Designing a Minibinder Against Archaeal Cas4

The target is Cas4, a CRISPR-associated exonuclease from Archaea. Its binding site combines exposed strands, neighbouring loops and the end of a helix, offering both backbone groups for hydrogen bonding and a hydrophobic patch.

The target sequence, possibly a single domain of the protein, is: MTGSSFKDELVYVSALNEFVYCPRRYYYQRYYDEIGEPYELVDGRSKHEHASRRGNWVTERYFRSDDLGMHGKIDLVDTEDGTPTPVERKRSESGSYYPSDEVQLAGYCMLLEDAIDEPVNVGYIYLYSTDTRHSVRITQDHRETVRKIRQRIRSMSVGSVPPLTQNQSKCEACSAKTYCMPGETALLSPSDAEGTGWEGTTPGDLA

The starting binder has 79 residues: DELRRRALRLVEENIEKIEEIARRLRRRPNYAGNVPLEERDVDVSVFVRSDGSIVILVFIDGRNVRIILRDGRVSVEVV

A model of the two together, with the target as the first chain:
């Protein structure tokens, strides 16, 4: 297990989504190699094979910003609104997208605007299941949330376990369930349920 | 400085492709252009900004070099 902190490392924009979904799952995925990467961090490379059939070219372009402390690969950039705009494509079985998807999209907007030196205030979420594209205005609240989550991820260290999610319905299919043991922890170890060594607010689970 | 030189050399070697992409982007603004390259660890992307300037992003050695073409002027910055 490497290092105690990622303070100086860049944060993948896709990790913002994972953290908003569940900070504690993100912790276990990060420090326990046996769980493996969440498919959402890897899925961006494989699920975009169909993008070219929608009339826009897939750039599959890596972006990095030391000032933002973030990096990631933007698969598709659309200029339909006159400004290059990231598109996040999802297979969503529910036909919906979530606040975690908007935070990730905001991260891509911030990376792109930093790279091209031009504001990027809109992103798109495309849902394969409904063949619909949804415009998302990227607000200052989105941008502040991205920065807070990025900082929370960078300040994590082994032993700083985030609190349990307040929405345990997400835990039924969670890949980290065997390490996290959310039901058992909530009943038998309330102090562990509040997180160990955790000192910040938990932005994603409550959003 | 070495990244700047390498990025400019790569753009120069691919200038015909870059100019073709820029022409397409100006006529079809909803298109973001990748320059096809044989090298695996290098990417070149062409964007057109709202003011009409051309942004060339060269990814090389883990960094982006931003080259902006505006009104006949060239700026180069490692970002």
């Amino acid at each position: 297990m490497t290092g105690s902190s990622f303070k100086d490392e860049l944060v993948y924009v896709s990790a913002l989504n994972e953290f908003v979904y569940c900070p504690r799952r993100y912790y276990y995925q990060r420090y326990y190699d046996e769980i493996g990467e969440p498919y959402e961090l890897v899925d961006g490379r494989s699920k975009h094979e169909h993008a070219s059939r929608r009339g826009n070219w897939v750039t599959e372009r890596y972006f990095r910003s030391d000032d933002l402390g973030m990096h990631g690969k933007i698969d598709l950039v659309d200029t339909e609104d006159g400004t290059p705009t990231p598109v996040e494509r999802k297979r969503s079985e529910s036909g919906s997208y979530y606040p975690s998807d908007e935070v990730q999209l905001a991260g891509y907007c911030m990376l792109l605007e930093d790279a091209i030196d031009e504001p990027v205030n809109v992103g798109y979420i495309y849902l394969y299941s409904t063949d619909t594209r949804h415009s998302v205005r990227i607000t200052q609240d989105h941008r502040e949330t991205v920065r807070k989550i990025r900082q929370r991820i960078r300040s994590m260290s082994v032993g700083s376990v985030p609190p349990l999610t307040q929405n345990q319905s997400k835990c039924e299919a969670c890949s980290a369930k065997t390490y996290c043991m959310p039901g058992e922890t909530a009943l038998l170890s309330p102090s562990d349920a509040e997180g160990t060594g955790w000192e910040g607010t938990t932005p994603g689970d409550l959003a | 400085d070495e990244l700047r030189r390498r990025a400019l050399r790569l753009v120069e070697e691919n200038i015909e492709k870059i100019e073709e992409i820029a022409r397409r982007l100006r006529r079809r603004p909803n298109y973001a252009g990748n320059v096809p390259l044989e090298e695996r660890d290098v990417d070149v992307s062409v964007f057109v900004r709202s003011d009409g300037s051309i942004v060339i992003l060269v990814f090389i050695d883990g960094r982006n070099v931003r080259i902006i073409l505006r009104d006949g002027r060239v700026s180069v910055e490692v970002v």

All structures and binding outcomes here are predicted, not measured. Each variant is built on the best design so far, called the incumbent.

At the start, binder Phe47, Val55 and Leu57 cover the hydrophobic patch, which includes target Phe63, Pro84 and Ile116. Binder Ser45 and Asn64 hydrogen-bond to target Arg61, while the binder loop from Pro29 to Tyr31 lies against target Thr79.

Once R66A is made, the predicted interaction with the target is severely undermined. Arg66, on the binder's fourth strand, hydrogen-bonds to the backbone of target Asp114 and Ala115, and without it no reliable complex emerges. Carbonyls near a helix end suit a positively charged donor, a role alanine cannot fill, which probably explains the loss.

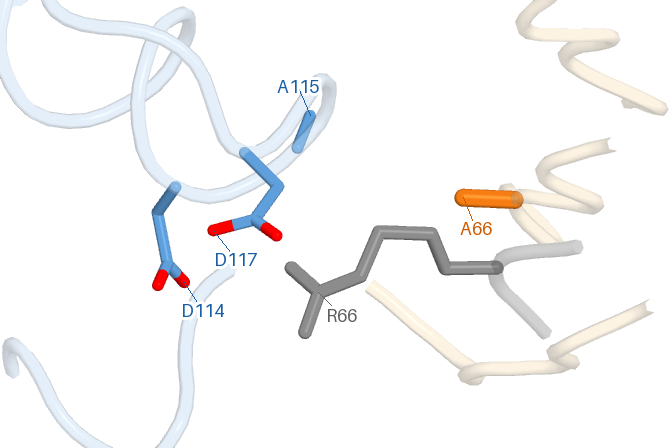
R66A near target Asp114, Ala115 and Asp117, with the old side chain gray, the new one orange and target residues blue. Throughout, dashed lines are the polar contacts of just the one model drawn; the text goes by what most predictions agree on, which may be fewer bonds.

For this binder, V58W with F59D greatly hinders predicted binding. On its third strand, Val58 only grazes target Arg61, while Phe59 rests against target Tyr62. The variant cannot be placed with confidence. Aspartate is a poor substitute for a nonpolar packing partner and tryptophan may be too bulky, but their effects cannot be separated.

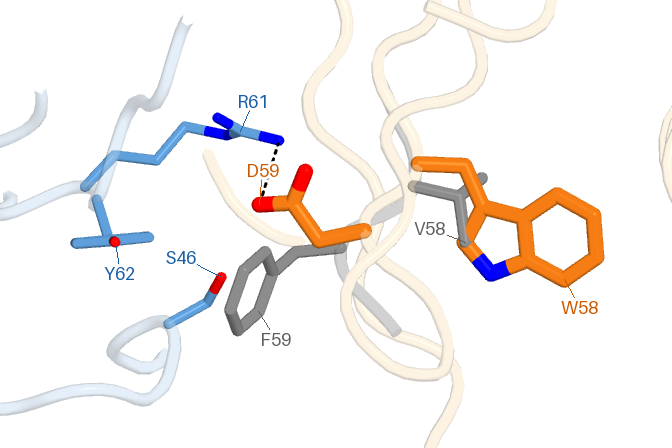
V58W and F59D with target Ser46, Arg61 and Tyr62.

Engineered into the incumbent, P29L and A32M sharply loosen modelled binding. Binder Pro29 makes a backbone hydrogen bond to target Thr79, and binder Ala32 lightly touches target Trp57, Thr59 and Val77. No convincing bound arrangement survives, perhaps because methionine needs more room or because leucine reshapes the loop.

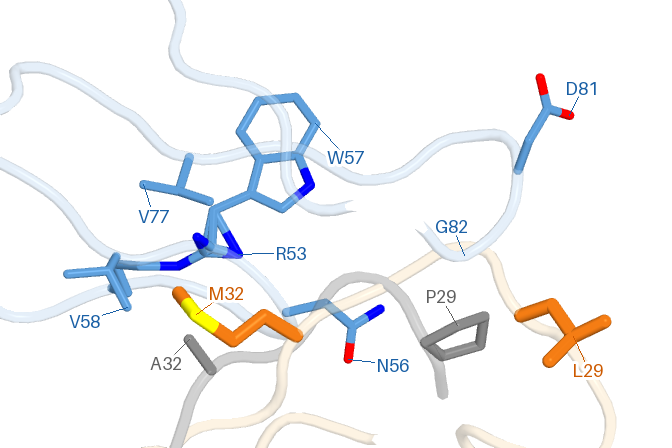
P29L and A32M with target residues including Trp57, Val58 and Val77.

The predicted effect of S50Y on binding is negative. Ser50, in a binder loop, hydrogen-bonds to target Glu118 through both backbone and side chain. Tyrosine carries its hydroxyl much farther out on a rigid ring and may fit poorly here, although the variant's placement is too uncertain to tell.

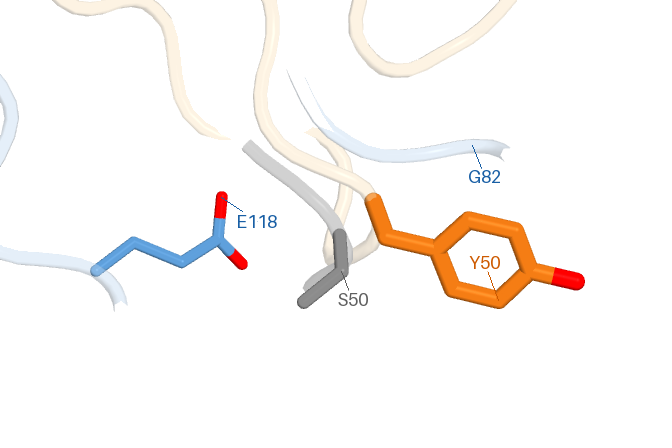
S50Y laid onto the earlier design's pose, beside target Gly82 and Glu118.

Under N34S, computed affinity for the target goes up. Asn34, on the binder's first strand, scarcely reaches target Val58 and Thr59. Serine packs against Val58 and forms a backbone-to-backbone hydrogen bond with target Asn56. Binder Ala32 also pairs with the backbone of target Val77, though binder Pro29 loses its hydrogen bond. The smaller side chain plausibly lets the two backbones approach, and this variant becomes the incumbent.

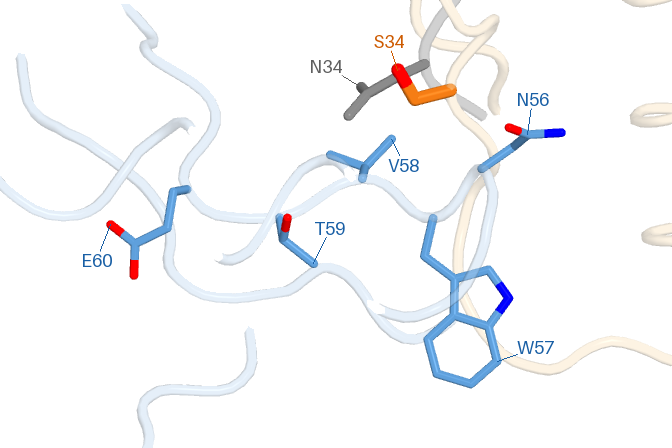
N34S beside the target stretch from Asn56 to Glu60.

Once P29I and S34P are made, the modelled interaction is undermined. Neither position keeps a steady target contact, and binder Asn30 loses its backbone pairing with target Thr79. Proline has no amide hydrogen and fits strands poorly, so it may disrupt the pairing with target Asn56, but the isoleucine could contribute too.

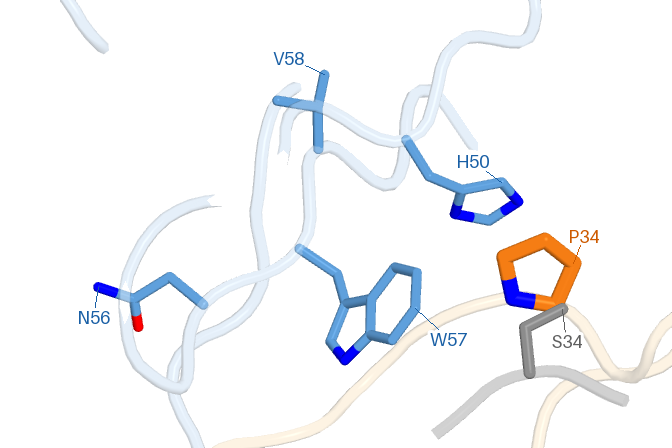
S34P with target His50, Asn56, Trp57 and Val58.

For this binder, P29G with N30R is predicted to help binding. Pro29 and Asn30 both engage target Thr79 and Glu80. Afterwards, Gly29 only brushes Thr79, while Arg30 lies against target Trp57 and hydrogen-bonds to the backbone of target Gly55 and Asn56. Binder Tyr31 shifts onto target Thr79 and Gly82. Arginine suits an aromatic surface bordered by carbonyls, and glycine may let the loop rearrange. Both edits are carried forward.

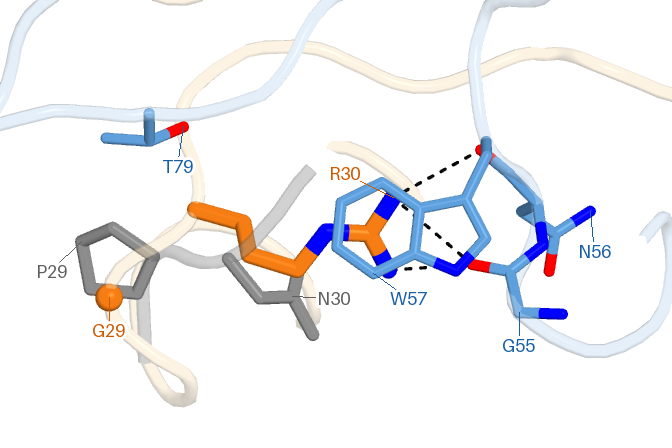
P29G and N30R near target Gly55, Asn56, Trp57 and Thr79, with the old binder laid onto the new pose.

Engineered into the incumbent, G33A greatly loosens predicted binding. Gly33, on the binder's first strand, makes only glancing contact with target Asn56 and Val58, yet one added methyl group leaves no dependable complex. The contacts do not explain this; tight space or a backbone shape that favors glycine might.

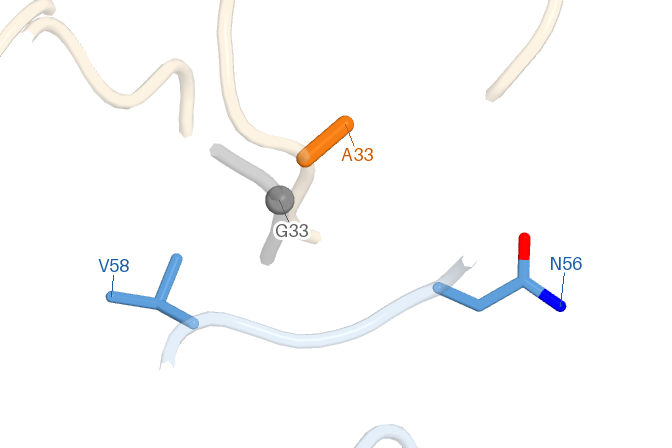
G33A beside target Asn56 and Val58.

The computed effect of R30P with A32F is strongly negative, leaving the binder without a well-defined position. Proline cannot reproduce the reach of binder Arg30 to target Gly55, Asn56 and Trp57. Binder Ala32 already sits against target Val77 and Pro84, where a phenyl ring may not fit. Either edit could be responsible.

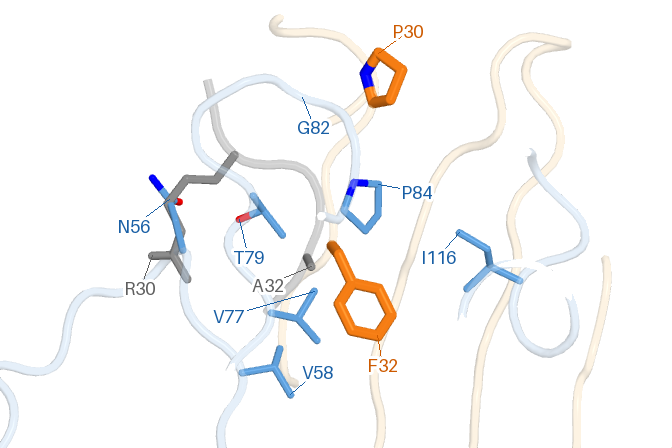
R30P and A32F with target residues including Asn56, Val77 and Pro84.

Under S34L and F47Y, expected affinity goes down steeply, and the docking becomes uncertain. In the incumbent, Ser34 hydrogen-bonds to target Asn56 and Trp57, while Phe47, on the second strand, nestles against target Pro84, Leu112 and Ile116. Leucine may crowd the paired backbones, and tyrosine may push a hydroxyl into nonpolar surroundings.

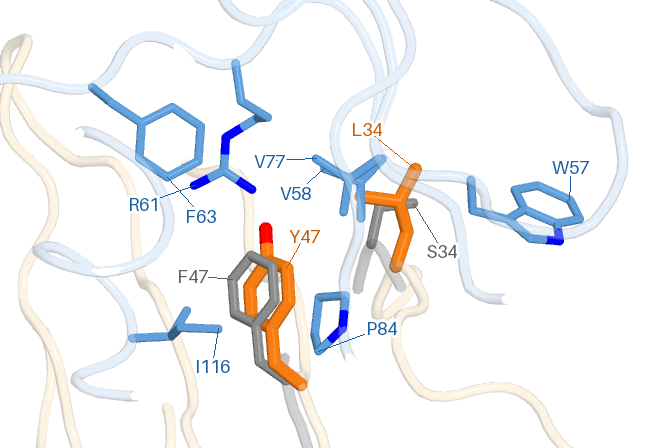
S34L and F47Y with target residues including Trp57, Val58, Pro84 and Ile116.

Once E19D and F59L are made, the predicted interaction is strengthened. Binder Leu59 keeps the contact phenylalanine had with target Tyr62 and adds one with target Arg61, against which binder Asp43 now also packs. Position 19, in the binder's first helix, has no steady target contact before or after. A better fit of the smaller hydrophobe is the likelier cause, though it is not tested alone. Both edits join the incumbent.

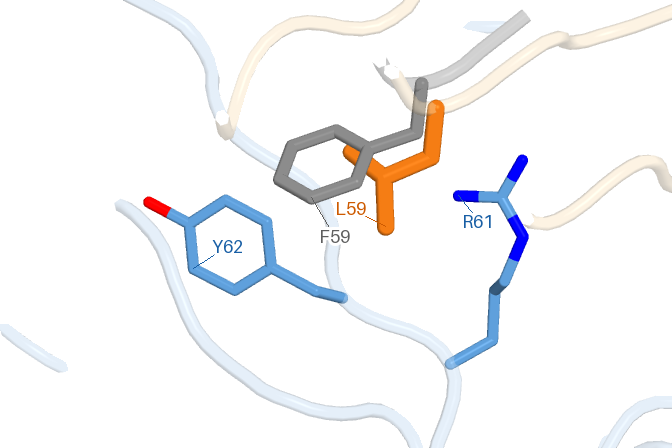
F59L beside target Arg61 and Tyr62.

For this binder, S45Q badly hinders modelled binding. Ser45, on its second strand, hydrogen-bonds to target Arg61, which several other binder residues also surround. Glutamine can form hydrogen bonds too, so the absence of a credible complex suggests that it is too long for this space.

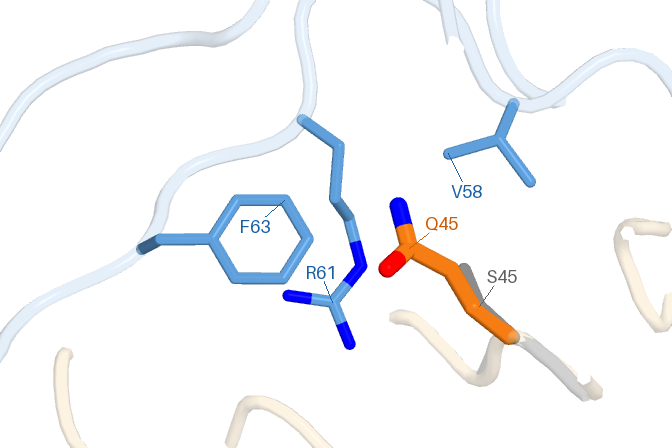
S45Q laid onto the earlier design's pose, with target Val58, Arg61 and Phe63.

Engineered into the incumbent, S34P and L57I loosen predicted binding drastically, and no trustworthy placement remains. Proline again threatens the backbone pairing with target Asn56. Binder Leu57 makes a backbone hydrogen bond to target Arg61 and packs against target Phe63 and Ala115, a fit that isoleucine's earlier branching might spoil. Neither edit is isolated.

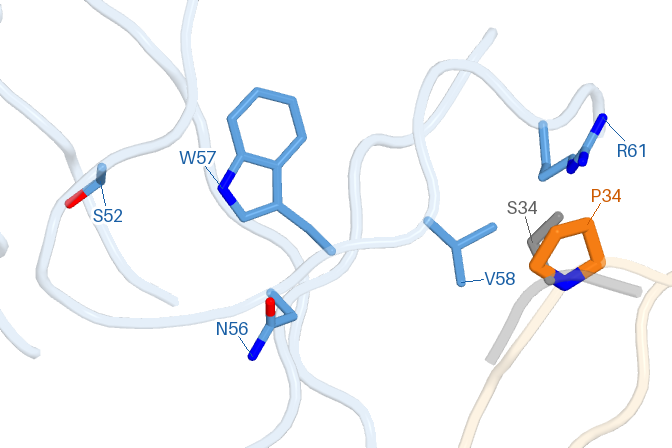
S34P with target Ser52, Asn56, Trp57, Val58 and Arg61.

The modelled effect of G33Y with N64Y is strongly negative. Binder Tyr33 gains packing against target Asn56, and binder Tyr64 against target Tyr62 and Phe63. However, binder positions 43 and 64 each lose a hydrogen bond to target Arg61, and binder Arg30 and Ser34 each lose one to Asn56. Ser34 gains a bond to Arg61, but the new contacts apparently do not repay the losses.

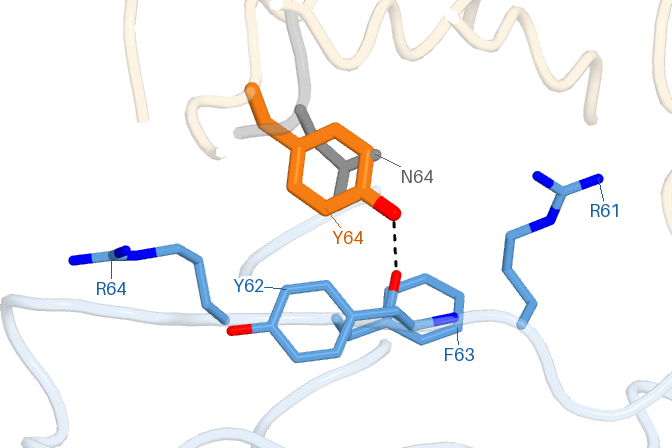
N64Y beside target Arg61, Tyr62, Phe63 and Arg64.

Under I21K and Y31F, computed affinity falls a long way, with no reliable bound structure. Binder Tyr31 holds target Thr79 through a backbone hydrogen bond and lies against target Thr79 and Gly82. Phenylalanine could in principle do the same, so these contacts leave the result unexplained. Binder Ile21 only skims target Asn56, but a lysine there might disturb how its helix packs within the binder.

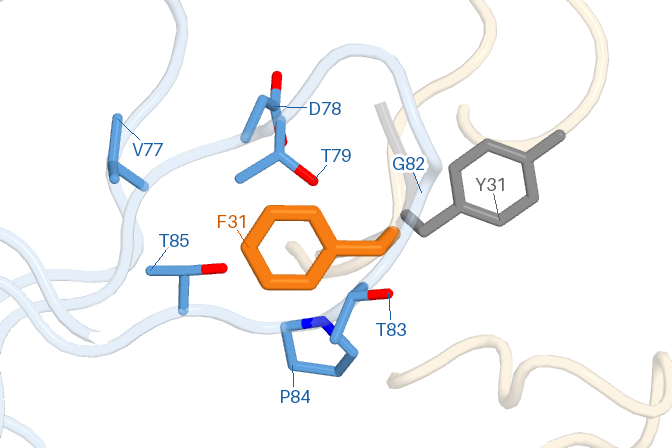
Y31F with target residues including Thr79, Gly82 and Pro84.

Once S50R is made, the predicted interaction stays about as it is in the incumbent. Binder Arg50 keeps the backbone hydrogen bond to target Glu118 and trades serine's side-chain bond for new ones to target Asp81 and Thr83. Its flexibility may allow an accommodation that tyrosine could not make. With no clear gain, Ser50 stays.

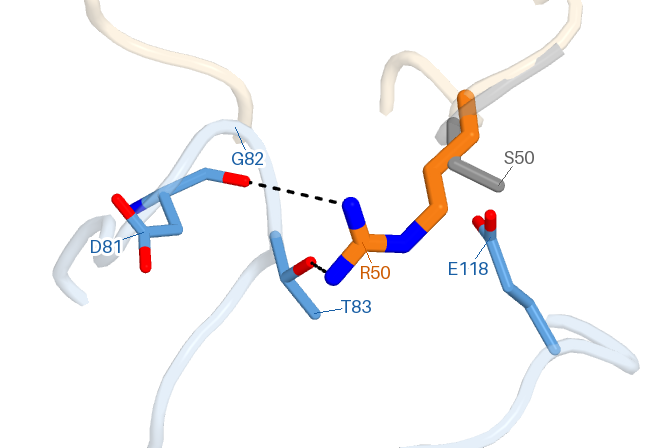
S50R with target Asp81, Gly82, Thr83 and Glu118.

For this binder, R30K with R40A hinders predicted binding. Binder Lys30 forms a salt bridge with target Asp78 but gives up arginine's contacts with target Asn56 and Trp57, and binder Ser34 loses a hydrogen bond to Asn56. Binder loop position 40 has no steady target contact in either form. This suggests, without isolating it, that position 30 benefits from arginine's flat guanidinium group more than from charge alone.

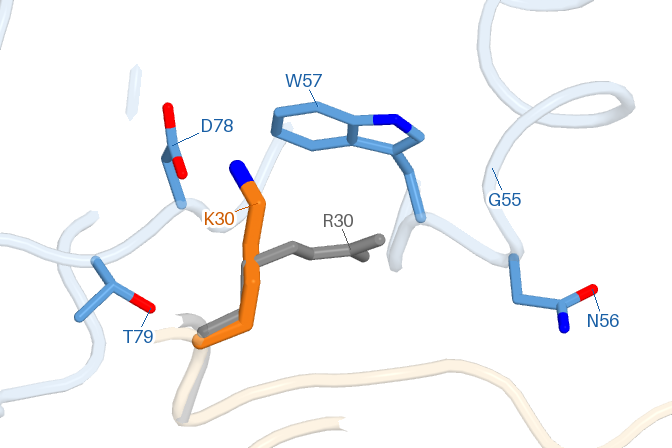
R30K with target Gly55, Asn56, Trp57, Asp78 and Thr79.

Engineered into the incumbent, R63D loosens modelled binding. Arg63, on the binder's fourth strand, packs against target Arg64 despite their like charges and forms a salt bridge with target Asp66. Aspartate bridges to Arg64 instead, and binder Leu59 loses its packing against target Arg61. The lost contacts, perhaps with repulsion from Asp66, seem to outweigh the new attraction.

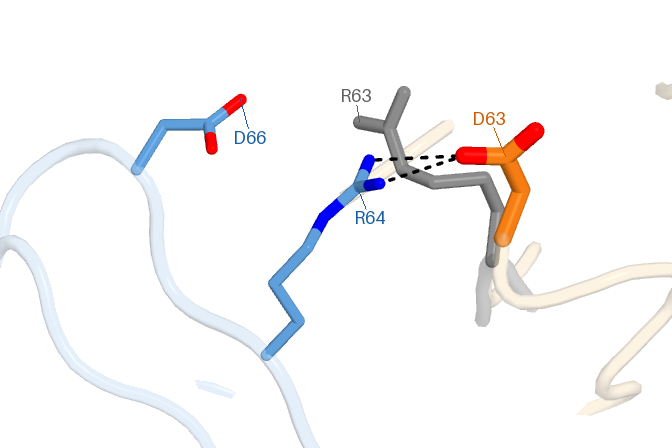
R63D beside target Arg64 and Asp66.

The best design therefore carries E19D, P29G, N30R, N34S and F59L. It is predicted to bind far better than the starting design, with a confidently modelled interface.

Its sequence is: DELRRRALRLVEENIEKIDEIARRLRRRGRYAGSVPLEERDVDVSVFVRSDGSIVILVLIDGRNVRIILRDGRVSVEVV

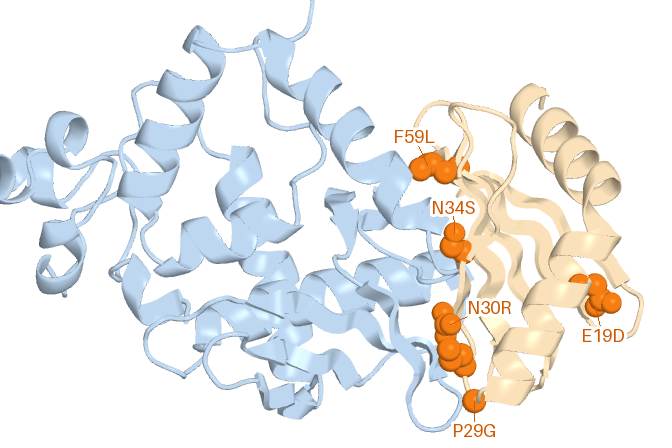
The final complex, with the target pale blue, the binder pale orange and side chains that differ from the start as orange spheres.

The predictions favor a binder whose first strand runs close to target Asn56, with small residues at binder positions 32 to 34: alanine, glycine and serine. In the preceding loop they favor Gly29 together with Arg30, which reaches target Asn56 and Trp57, and they retain Tyr31 against target Thr79. Binder Phe47, Val55 and Leu57 supply nonpolar cover for the hydrophobic patch, and Leu59 fits against target Arg61 and Tyr62.

Around that core, the favored contacts are polar. Binder Asp43, a short Ser45 and Asn64 engage target Arg61, binder Arg66 bonds to the target's helix end, and binder Arg63 pairs with target Asp66. Binder position 50 accepts serine or arginine, but fares worse with tyrosine. The predictions argue against enlarging Gly33 or Ser45, shortening Arg66 and reversing the charge of Arg63. Less certainly, because the edits came in pairs, they also disfavor bulk at 32, proline or leucine at 34, proline or lysine at 30, and aspartate at 59.